User: What is the target, and where does the binder sit on it?

Advisor: The target is an ATP-binding protein. The site lies on two of its helices and the adjoining loops, where exposed hydrophobic side chains sit beside glutamines and arginines. The structures and outcomes here all come from computational prediction, and none has been checked by experiment.

User: Here is the target sequence: MIVWLNGTHGVGKTTTSALVQQLIPDSRVFDAEKVGETLMDITPGLPATDNFQHWPPWRQLVVETARRVLDYTGGTLVMPMTVLVEQYWREISTGLAHHAIPVRHFVLHADEDTLRGRIEGEHPVPSPFRLQYLKPYAEAARTWLHAEAEVVDTTHLTPAQAAMRIVRATREGSGIPPQESD

And here is the starting design, a 66-residue minibinder: QRVYTAEEMLNLFAERGFFEDDDDEDREIFASAFERIARAASSSGSEEEERKQVPSLMEAWIDALR

Computed backbone of the complex, before any changes:
């Protein structure tokens, strides 16, 4: 199966995905940004873009890579990747569903002031670059993303608490939910 | 860096109030994870690199509690 961790910069996707992987037996992290980096390294370059997610090959290879790895190893892929364009998410999720791959889509959320403070405090040099995602994130959250994904509000959670909530939600949705008899 | 047992890790989390009430499922999830990490620390033979990573993984979990 796939546990997809969506969210903007400053929300802690990398830290949270590493902890989630440690909590899920027989799991691996697949960082889909590495597929984009591979495509950017092709020479001469692919048609110019400001976002490798605009390349249809990126959306296709993310699906194919996940499929091939899961066919080979079984188990779970934890995938930290920001996807804020609804059409791209639906293309990827439809591709995964075509191969009968279960997907749990989580969005790591924090309020805008918290996100801004985390981005500006930790990475001051590239702050304008990272801040560019705040408006697209807010728009996606308002229009489709929070209805599509399971929201994990991290504003007042430790990284361990965020990881636990994700893993617990994944276990509850993986089959008939465990219920205590009264 | 030191190596903790699974029980020591669970106790550190419990002392910080991480586990709400008697939520046995959450405790079991973390117990299983900490047991896997601790088992790697006690491995013998050619698994030296795995054993060397265990203190860093345990410290990451302690930091993640804060």
């Amino acid at each position: 199966m796939i546990v997809w961790l969506n969210g903007t910069h400053g929300v802690g996707k990398t830290t949270t995905s590493a902890l989630v992987q440690q909590l899920i037996p027989d799991s691996r992290v697949f960082d889909a940004e590495k597929v984009g980096e591979t495509l950017m390294d092709i020479t001469p370059g692919l048609p110019a873009t400001d976002n490798f997610q605009h390349w249809p090959p990126w959306r296709q290879l993310v699906v194919e890579t996940a499929r091939r790895v899961l066919d080979y190893t079984g188990g779970t892929l934890v995938m930290p990747m920001t996807v804020l364009v609804e059409q791209y998410w639906r293309e990827i999720s439809t591709g995964l569903a075509h191969h009968a791959i279960p997907v749990r889509h989580f969005v790591l959320h924090a309020d805008e002031d918290t996100l801004r403070g985390r981005i500006e405090g930790e990475h001051p040099v590239p702050s304008p670059f990272r801040l560019q995602y705040l408006k697209p994130y807010a728009e996606a959250a308002r229009t489709w993303l929070h209805a599509e994904a399971e929201v994990v509000d991290t504003t007042h959670l430790t990284p361990a608490q965020a990881a636990m909530r994700i893993v617990r939600a994944t276990r509850e949705g993986s089959g008939i939910p465990p219920q205590e008899s009264d | 860096q030191r190596v903790y047992t699974a029980e020591e890790m669970l106790n550190l989390f419990a002392e910080r109030g991480f586990f709400e009430d008697d939520d046995d499922e959450d405790r079991e999830i973390f117990a299983s994870a900490f047991e896997r990490i601790a088992r790697a620390a006690s491995s013998s033979g050619s698994e030296e690199e795995e054993r060397k990573q265990v203190p860093s993984l345990m410290e990451a979990w302690i930091d993640a509690l804060r």

How do they fit together?

Advisor: One target helix presents L19, Q22 and L23, followed by I24 and P25 in a loop. The other, just after T158, presents P159, A160, Q161, M164, V167, R168 and R171.

From the binder's second helix, I29, F30 and A33 gather around target L23, while R36 hydrogen-bonds to the backbone of target Q22 and L23. From its third helix, W61 and A64 lie against target L19 and A160. Binder F13 and F18 also reach A160. The binder's acidic D23, E25 and D26 form salt bridges with target R168, and E25 also pairs with R171.

User: What happens in the first step, with F13L, F18L and S43P?

Advisor: Predicted binding is about the same, so the start remains the working design. In the binder's first helix, L13 loses the phenylalanine's contact with target A160. In the loop, L18 keeps target A160 and M164 but lets go of Q161. Position 43 has no lasting target contact either way. Elsewhere, binder E20 gains a salt bridge to target R165, while binder F30 loses target L23 and M164. Such gains and losses may cancel out.

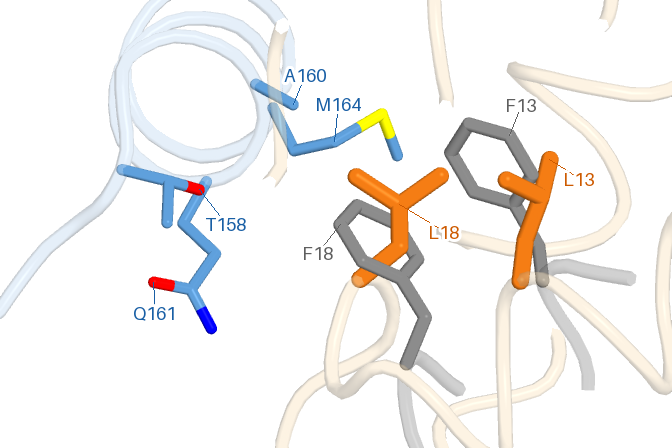
Binder mutations F18L and F13L near target T158, A160, Q161 and M164, with old side chains in gray, new ones in orange and target residues in blue. In every panel, a dashed line is a polar contact in that particular model; the text goes by what most predictions agree on, which may be fewer bonds.

User: What about L65Y?

Advisor: The modelled interaction gets weaker. L65, at the end of the binder's third helix, only grazes target T158. The tyrosine variant cannot be placed reliably on the target, so its contacts are unknown. A bulky ring may fit poorly at this edge.

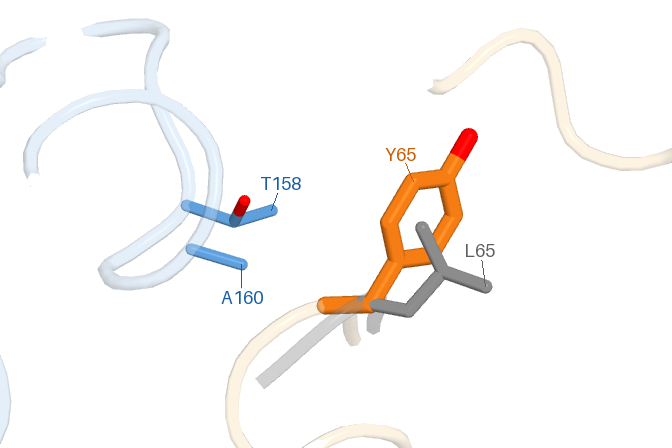
Binder mutation L65Y beside target T158 and A160.

User: And F18V, A33S and L65F together?

Advisor: This combination is predicted to weaken binding. It shortens the loop side chain that covers target A160, Q161 and M164, puts a hydroxyl against hydrophobic target L23, and again places a ring at binder position 65. No dependable binding arrangement emerges, and any of these mutations could be responsible.

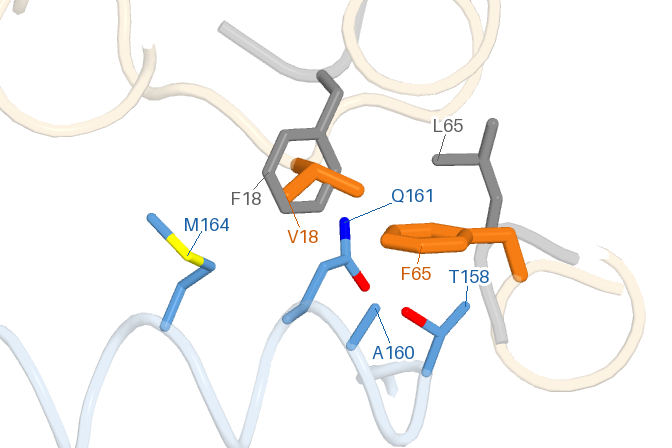
Binder mutations F18V and L65F with target T158, A160, Q161 and M164.

User: How do F18Y, I29V and A33R fare?

Advisor: Predicted binding is much weaker. Binder I29 normally rests on target L23, V167 and R171, and valine has less reach. Arginine puts a long, charged side chain where a methyl group meets L23, and tyrosine adds a hydroxyl to the loop. Disruption around L23 is plausible, but the variant's placement is too uncertain to confirm it.

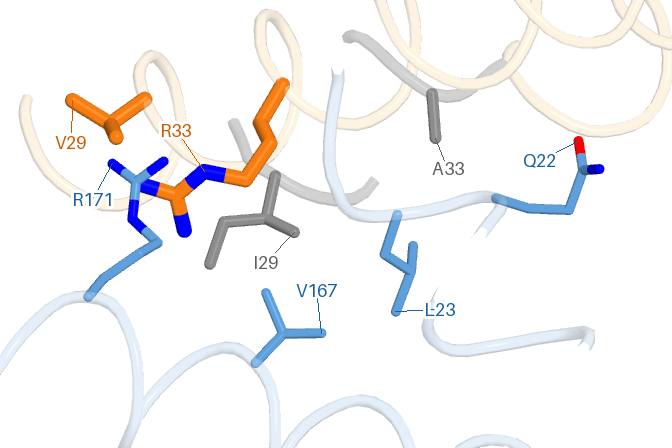
Binder mutations I29V and A33R, laid onto the earlier design's pose, with target Q22, L23, V167 and R171.

User: What do D26Y, W61I and A64F do?

Advisor: They are predicted to destabilize the complex. Binder position 26 gives up the charge that pairs with target R168. Position 61 loses the broad ring spanning target L19, Q22, L23 and A160, while position 64 gains a ring where the backbones meet. The model finds no convincing fit, and the three effects cannot be separated.

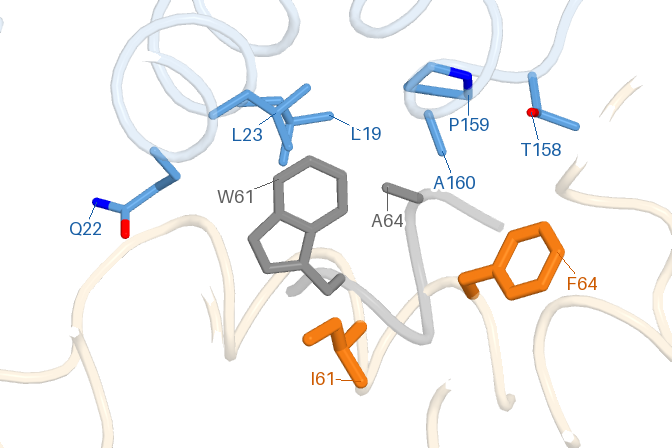
Binder mutations A64F and W61I, superimposed on the earlier design's pose, with target L19, Q22, L23, T158, P159 and A160.

User: What about A64I alone?

Advisor: It is predicted to be damaging. Binder A64 nestles against target L19 and A160, close enough for a backbone-to-backbone hydrogen bond with A160. With isoleucine, the binder's position becomes uncertain, which suggests there is little room for a larger side chain.

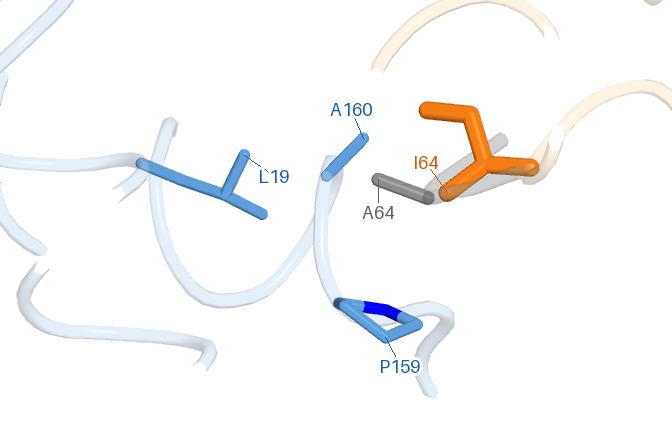
Binder mutation A64I, laid onto the earlier design's pose, with target L19, P159 and A160.

User: And A64V?

Advisor: Here too, predicted binding is weaker, and there is no reliable placement. Valine is smaller than isoleucine, but both branch next to the backbone and suit helices less well than alanine. Together with the phenylalanine variant, they suggest that binder position 64 needs to stay small.

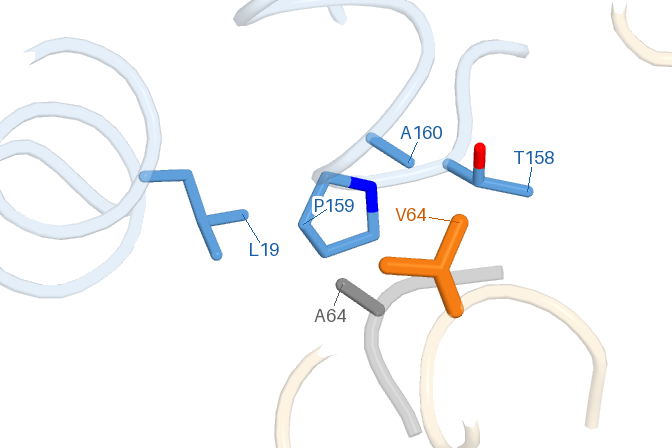
Binder mutation A64V, overlaid on the earlier design's pose, with target L19, T158, P159 and A160.

User: What does the step with R66Q show?

Advisor: Predicted binding is stronger, and this variant becomes the working design. The binder's terminal arginine only brushes target T158, and glutamine lightly touches both T158 and P159. Binder E25 also settles against target R168. These small shifts hardly explain the gain, though shedding a positive charge might suit a site bearing arginines.

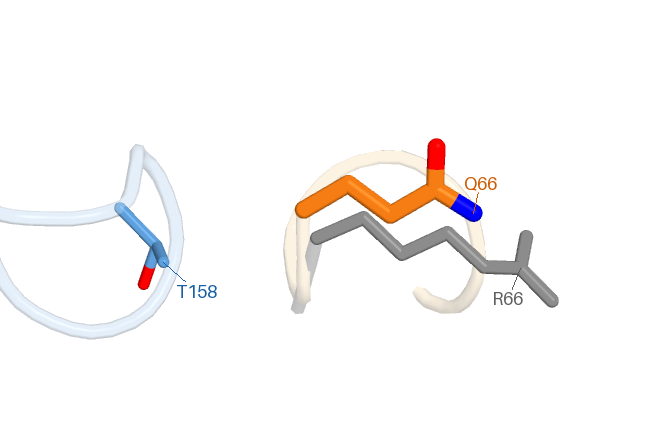
Binder mutation R66Q next to target T158.

User: On that background, what about F18Y, D26K and L57I?

Advisor: The modelled interaction gets weaker. Binder Y18 hydrogen-bonds to target T158 and keeps A160 and Q161, but loses M164. K26 still touches target M164, yet replaces the salt bridge to R168 with a like charge. I57, in the third helix, contacts target Q22 just as leucine does. Binder A64 also loses its backbone hydrogen bond. The charge reversal is a reasonable suspect, although this step does not isolate it.

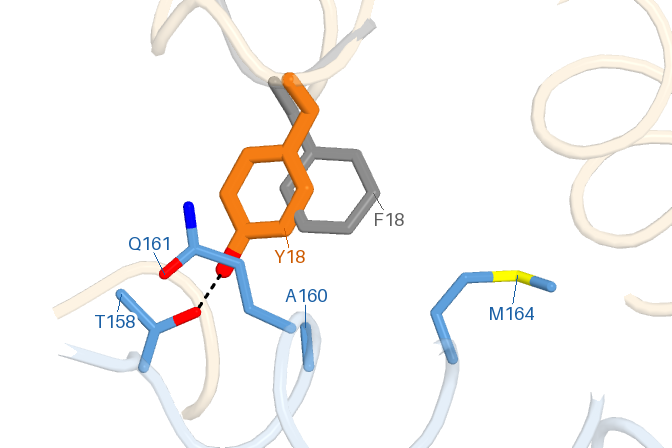
Binder mutation F18Y with target T158, A160, Q161 and M164.

User: What does D26L do?

Advisor: It is predicted to weaken binding. Leucine keeps the contact with target M164 but cannot form a salt bridge with R168. Binder E25 also stops resting against R168, and binder R36 loses its hydrogen bond to the backbone of target L23. Hydrophobic contact apparently cannot substitute for the acid.

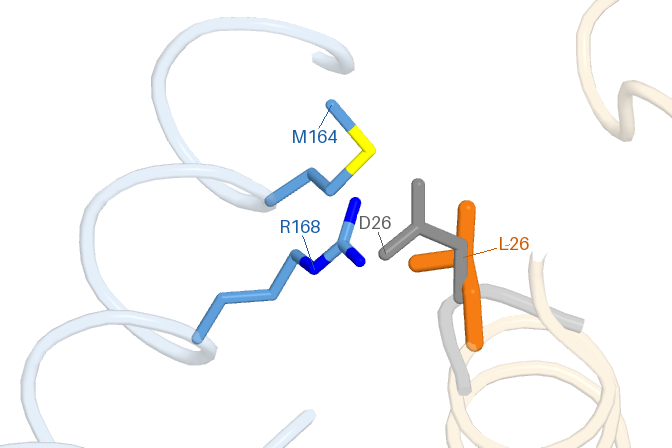
Binder mutation D26L beside target M164 and R168.

User: And I37F?

Advisor: The prediction is a less stable complex. In the binder's second helix, I37 just reaches target Q22, whereas phenylalanine lies firmly against it. However, binder W61 loses Q22, and binder A64 loses its backbone hydrogen bond to target A160. The ring seems to win its contact at the third helix's expense.

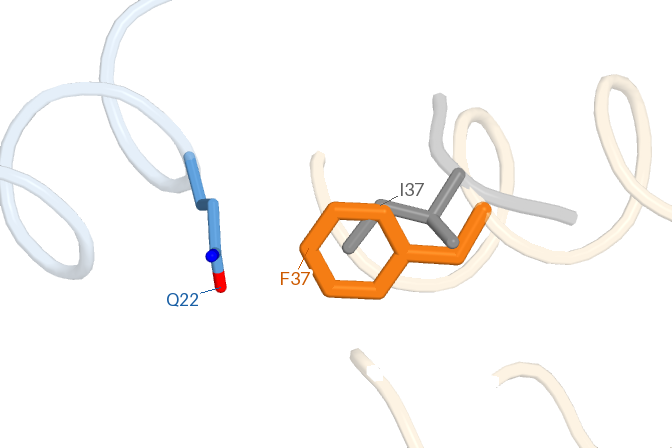
Binder mutation I37F next to target Q22.

User: How does A33G turn out?

Advisor: Predicted binding is weaker. The methyl group of binder A33 sits against target L23, while glycine only skims Q22 and L23. Glycine also makes helices more flexible, so both packing and helix stability may suffer. The serine and arginine variants fit a preference for alanine, though both carry other mutations.

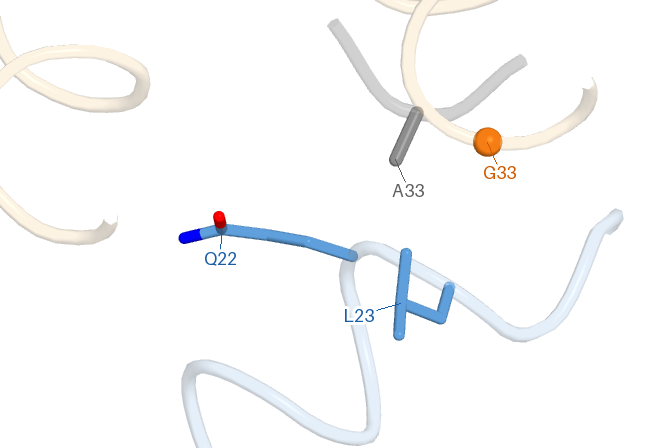
Binder mutation A33G with target Q22 and L23.

User: What about F18L, A38E and S42T?

Advisor: Together they are predicted to stabilize the complex, and all three join R66Q in the working design. Binder L18 keeps target A160 and Q161 but releases M164. Positions 38 and 42, in the second helix, make no consistent target contact before or after. Binder A64 gains contact with target P159, while E25's packing against target R168 and R36's bond to target L23 disappear. The contacts offer no clear explanation, and F18L also appears in the neutral first step, so no single mutation earns the credit.

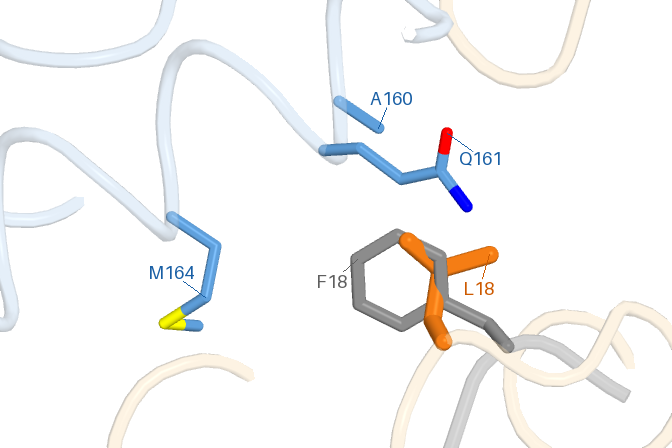
Binder mutation F18L with target A160, Q161 and M164.

User: What happens with A60I?

Advisor: It is predicted to be severely damaging. Either side chain, in the binder's third helix, makes only glancing contact with target L19. The losses are elsewhere: binder L18 leaves target A160 and Q161, and binder I29 leaves M164. The added bulk may disturb how the binder's own helices fit together, shifting other parts of the interface.

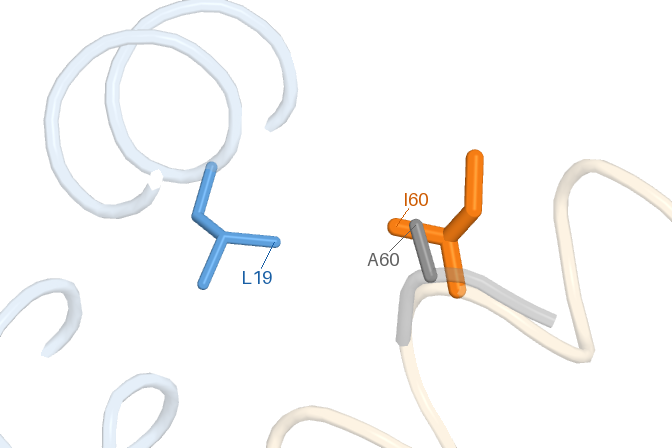
Binder mutation A60I near target L19.

User: And F30Y?

Advisor: The modelled interaction gets stronger, so Y30 enters the working design. The ring keeps its contacts with target L23 and M164, and tyrosine adds a hydrogen bond to the backbone of target A160. Binder E25 and I29 now also rest against target R168, although binder L18 loses A160. The likely benefit is a hydroxyl that finds a polar partner while the hydrophobic fit is preserved.

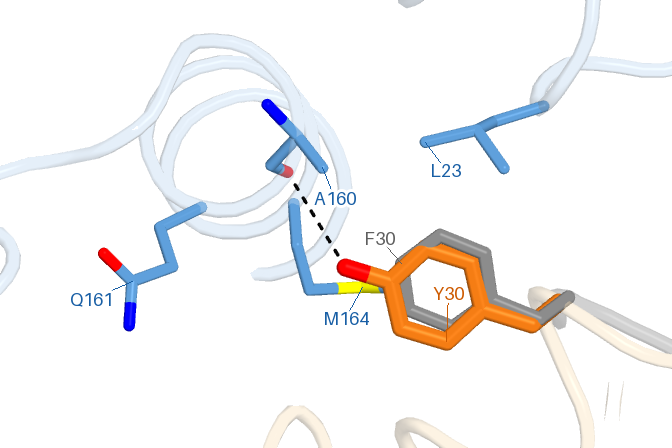
Binder mutation F30Y with target L23, A160, Q161 and M164.

User: What does D26A do?

Advisor: This mutation is predicted to weaken binding, so the working design keeps D26. Alanine still touches target M164 but lacks the salt bridge to R168. Binder D23 pairs with that arginine instead, apparently without making up the loss. Binder Y30's hydrogen bond also disappears, as do the contacts of I29 with target R168 and A64 with target P159. Every replacement of D26 removes its negative charge, which suggests that this salt bridge helps hold the interface in place.

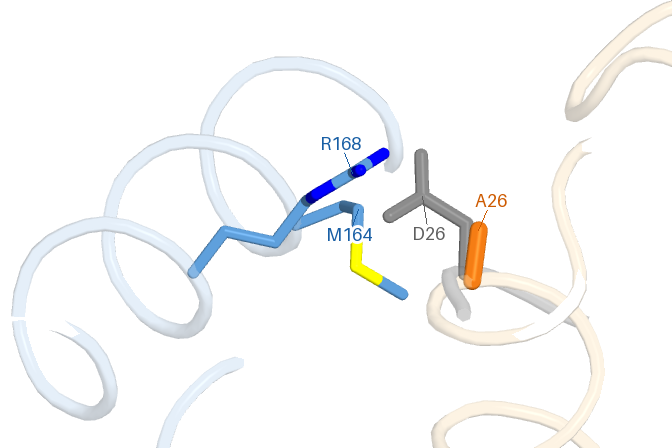
Binder mutation D26A beside target M164 and R168.

User: Which design is best overall?

Advisor: It is the one carrying F18L, F30Y, A38E, S42T and R66Q. Its predicted binding is much stronger than the starting design's, and its interface is modelled with confidence.

Its sequence is: QRVYTAEEMLNLFAERGLFEDDDDEDREIYASAFERIERAATSSGSEEEERKQVPSLMEAWIDALQ

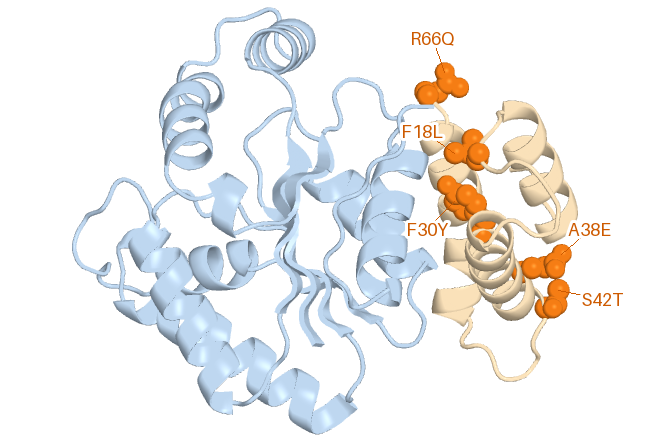
The whole final complex, with the target in pale blue, the binder in pale orange and side chains that differ from the start as orange spheres.

User: So what does this target want from a binder?

Advisor: The predictions favor hydrophobic cover for target L19, L23, M164 and V167, supplied by binder I29, Y30, A33 and W61. Tyrosine suits position 30 because it also hydrogen-bonds to the backbone of target A160. Binder I29 and W61 make broad contacts, though neither is mutated alone.

Facing target R168 and R171, the predictions favor acidic side chains, with D26 better supported than the unmutated E25. Binder L18, R36 and L57 line the rim at target Q161, P25 and Q22, and glutamine is preferred to arginine at binder position 66.

Alanine is favored at binder positions 33, 60 and 64. The changes to avoid, on these predictions, are extra bulk at 60 or 64, glycine at 33, aromatic rings at 37 or 65, and loss of the negative charge at 26.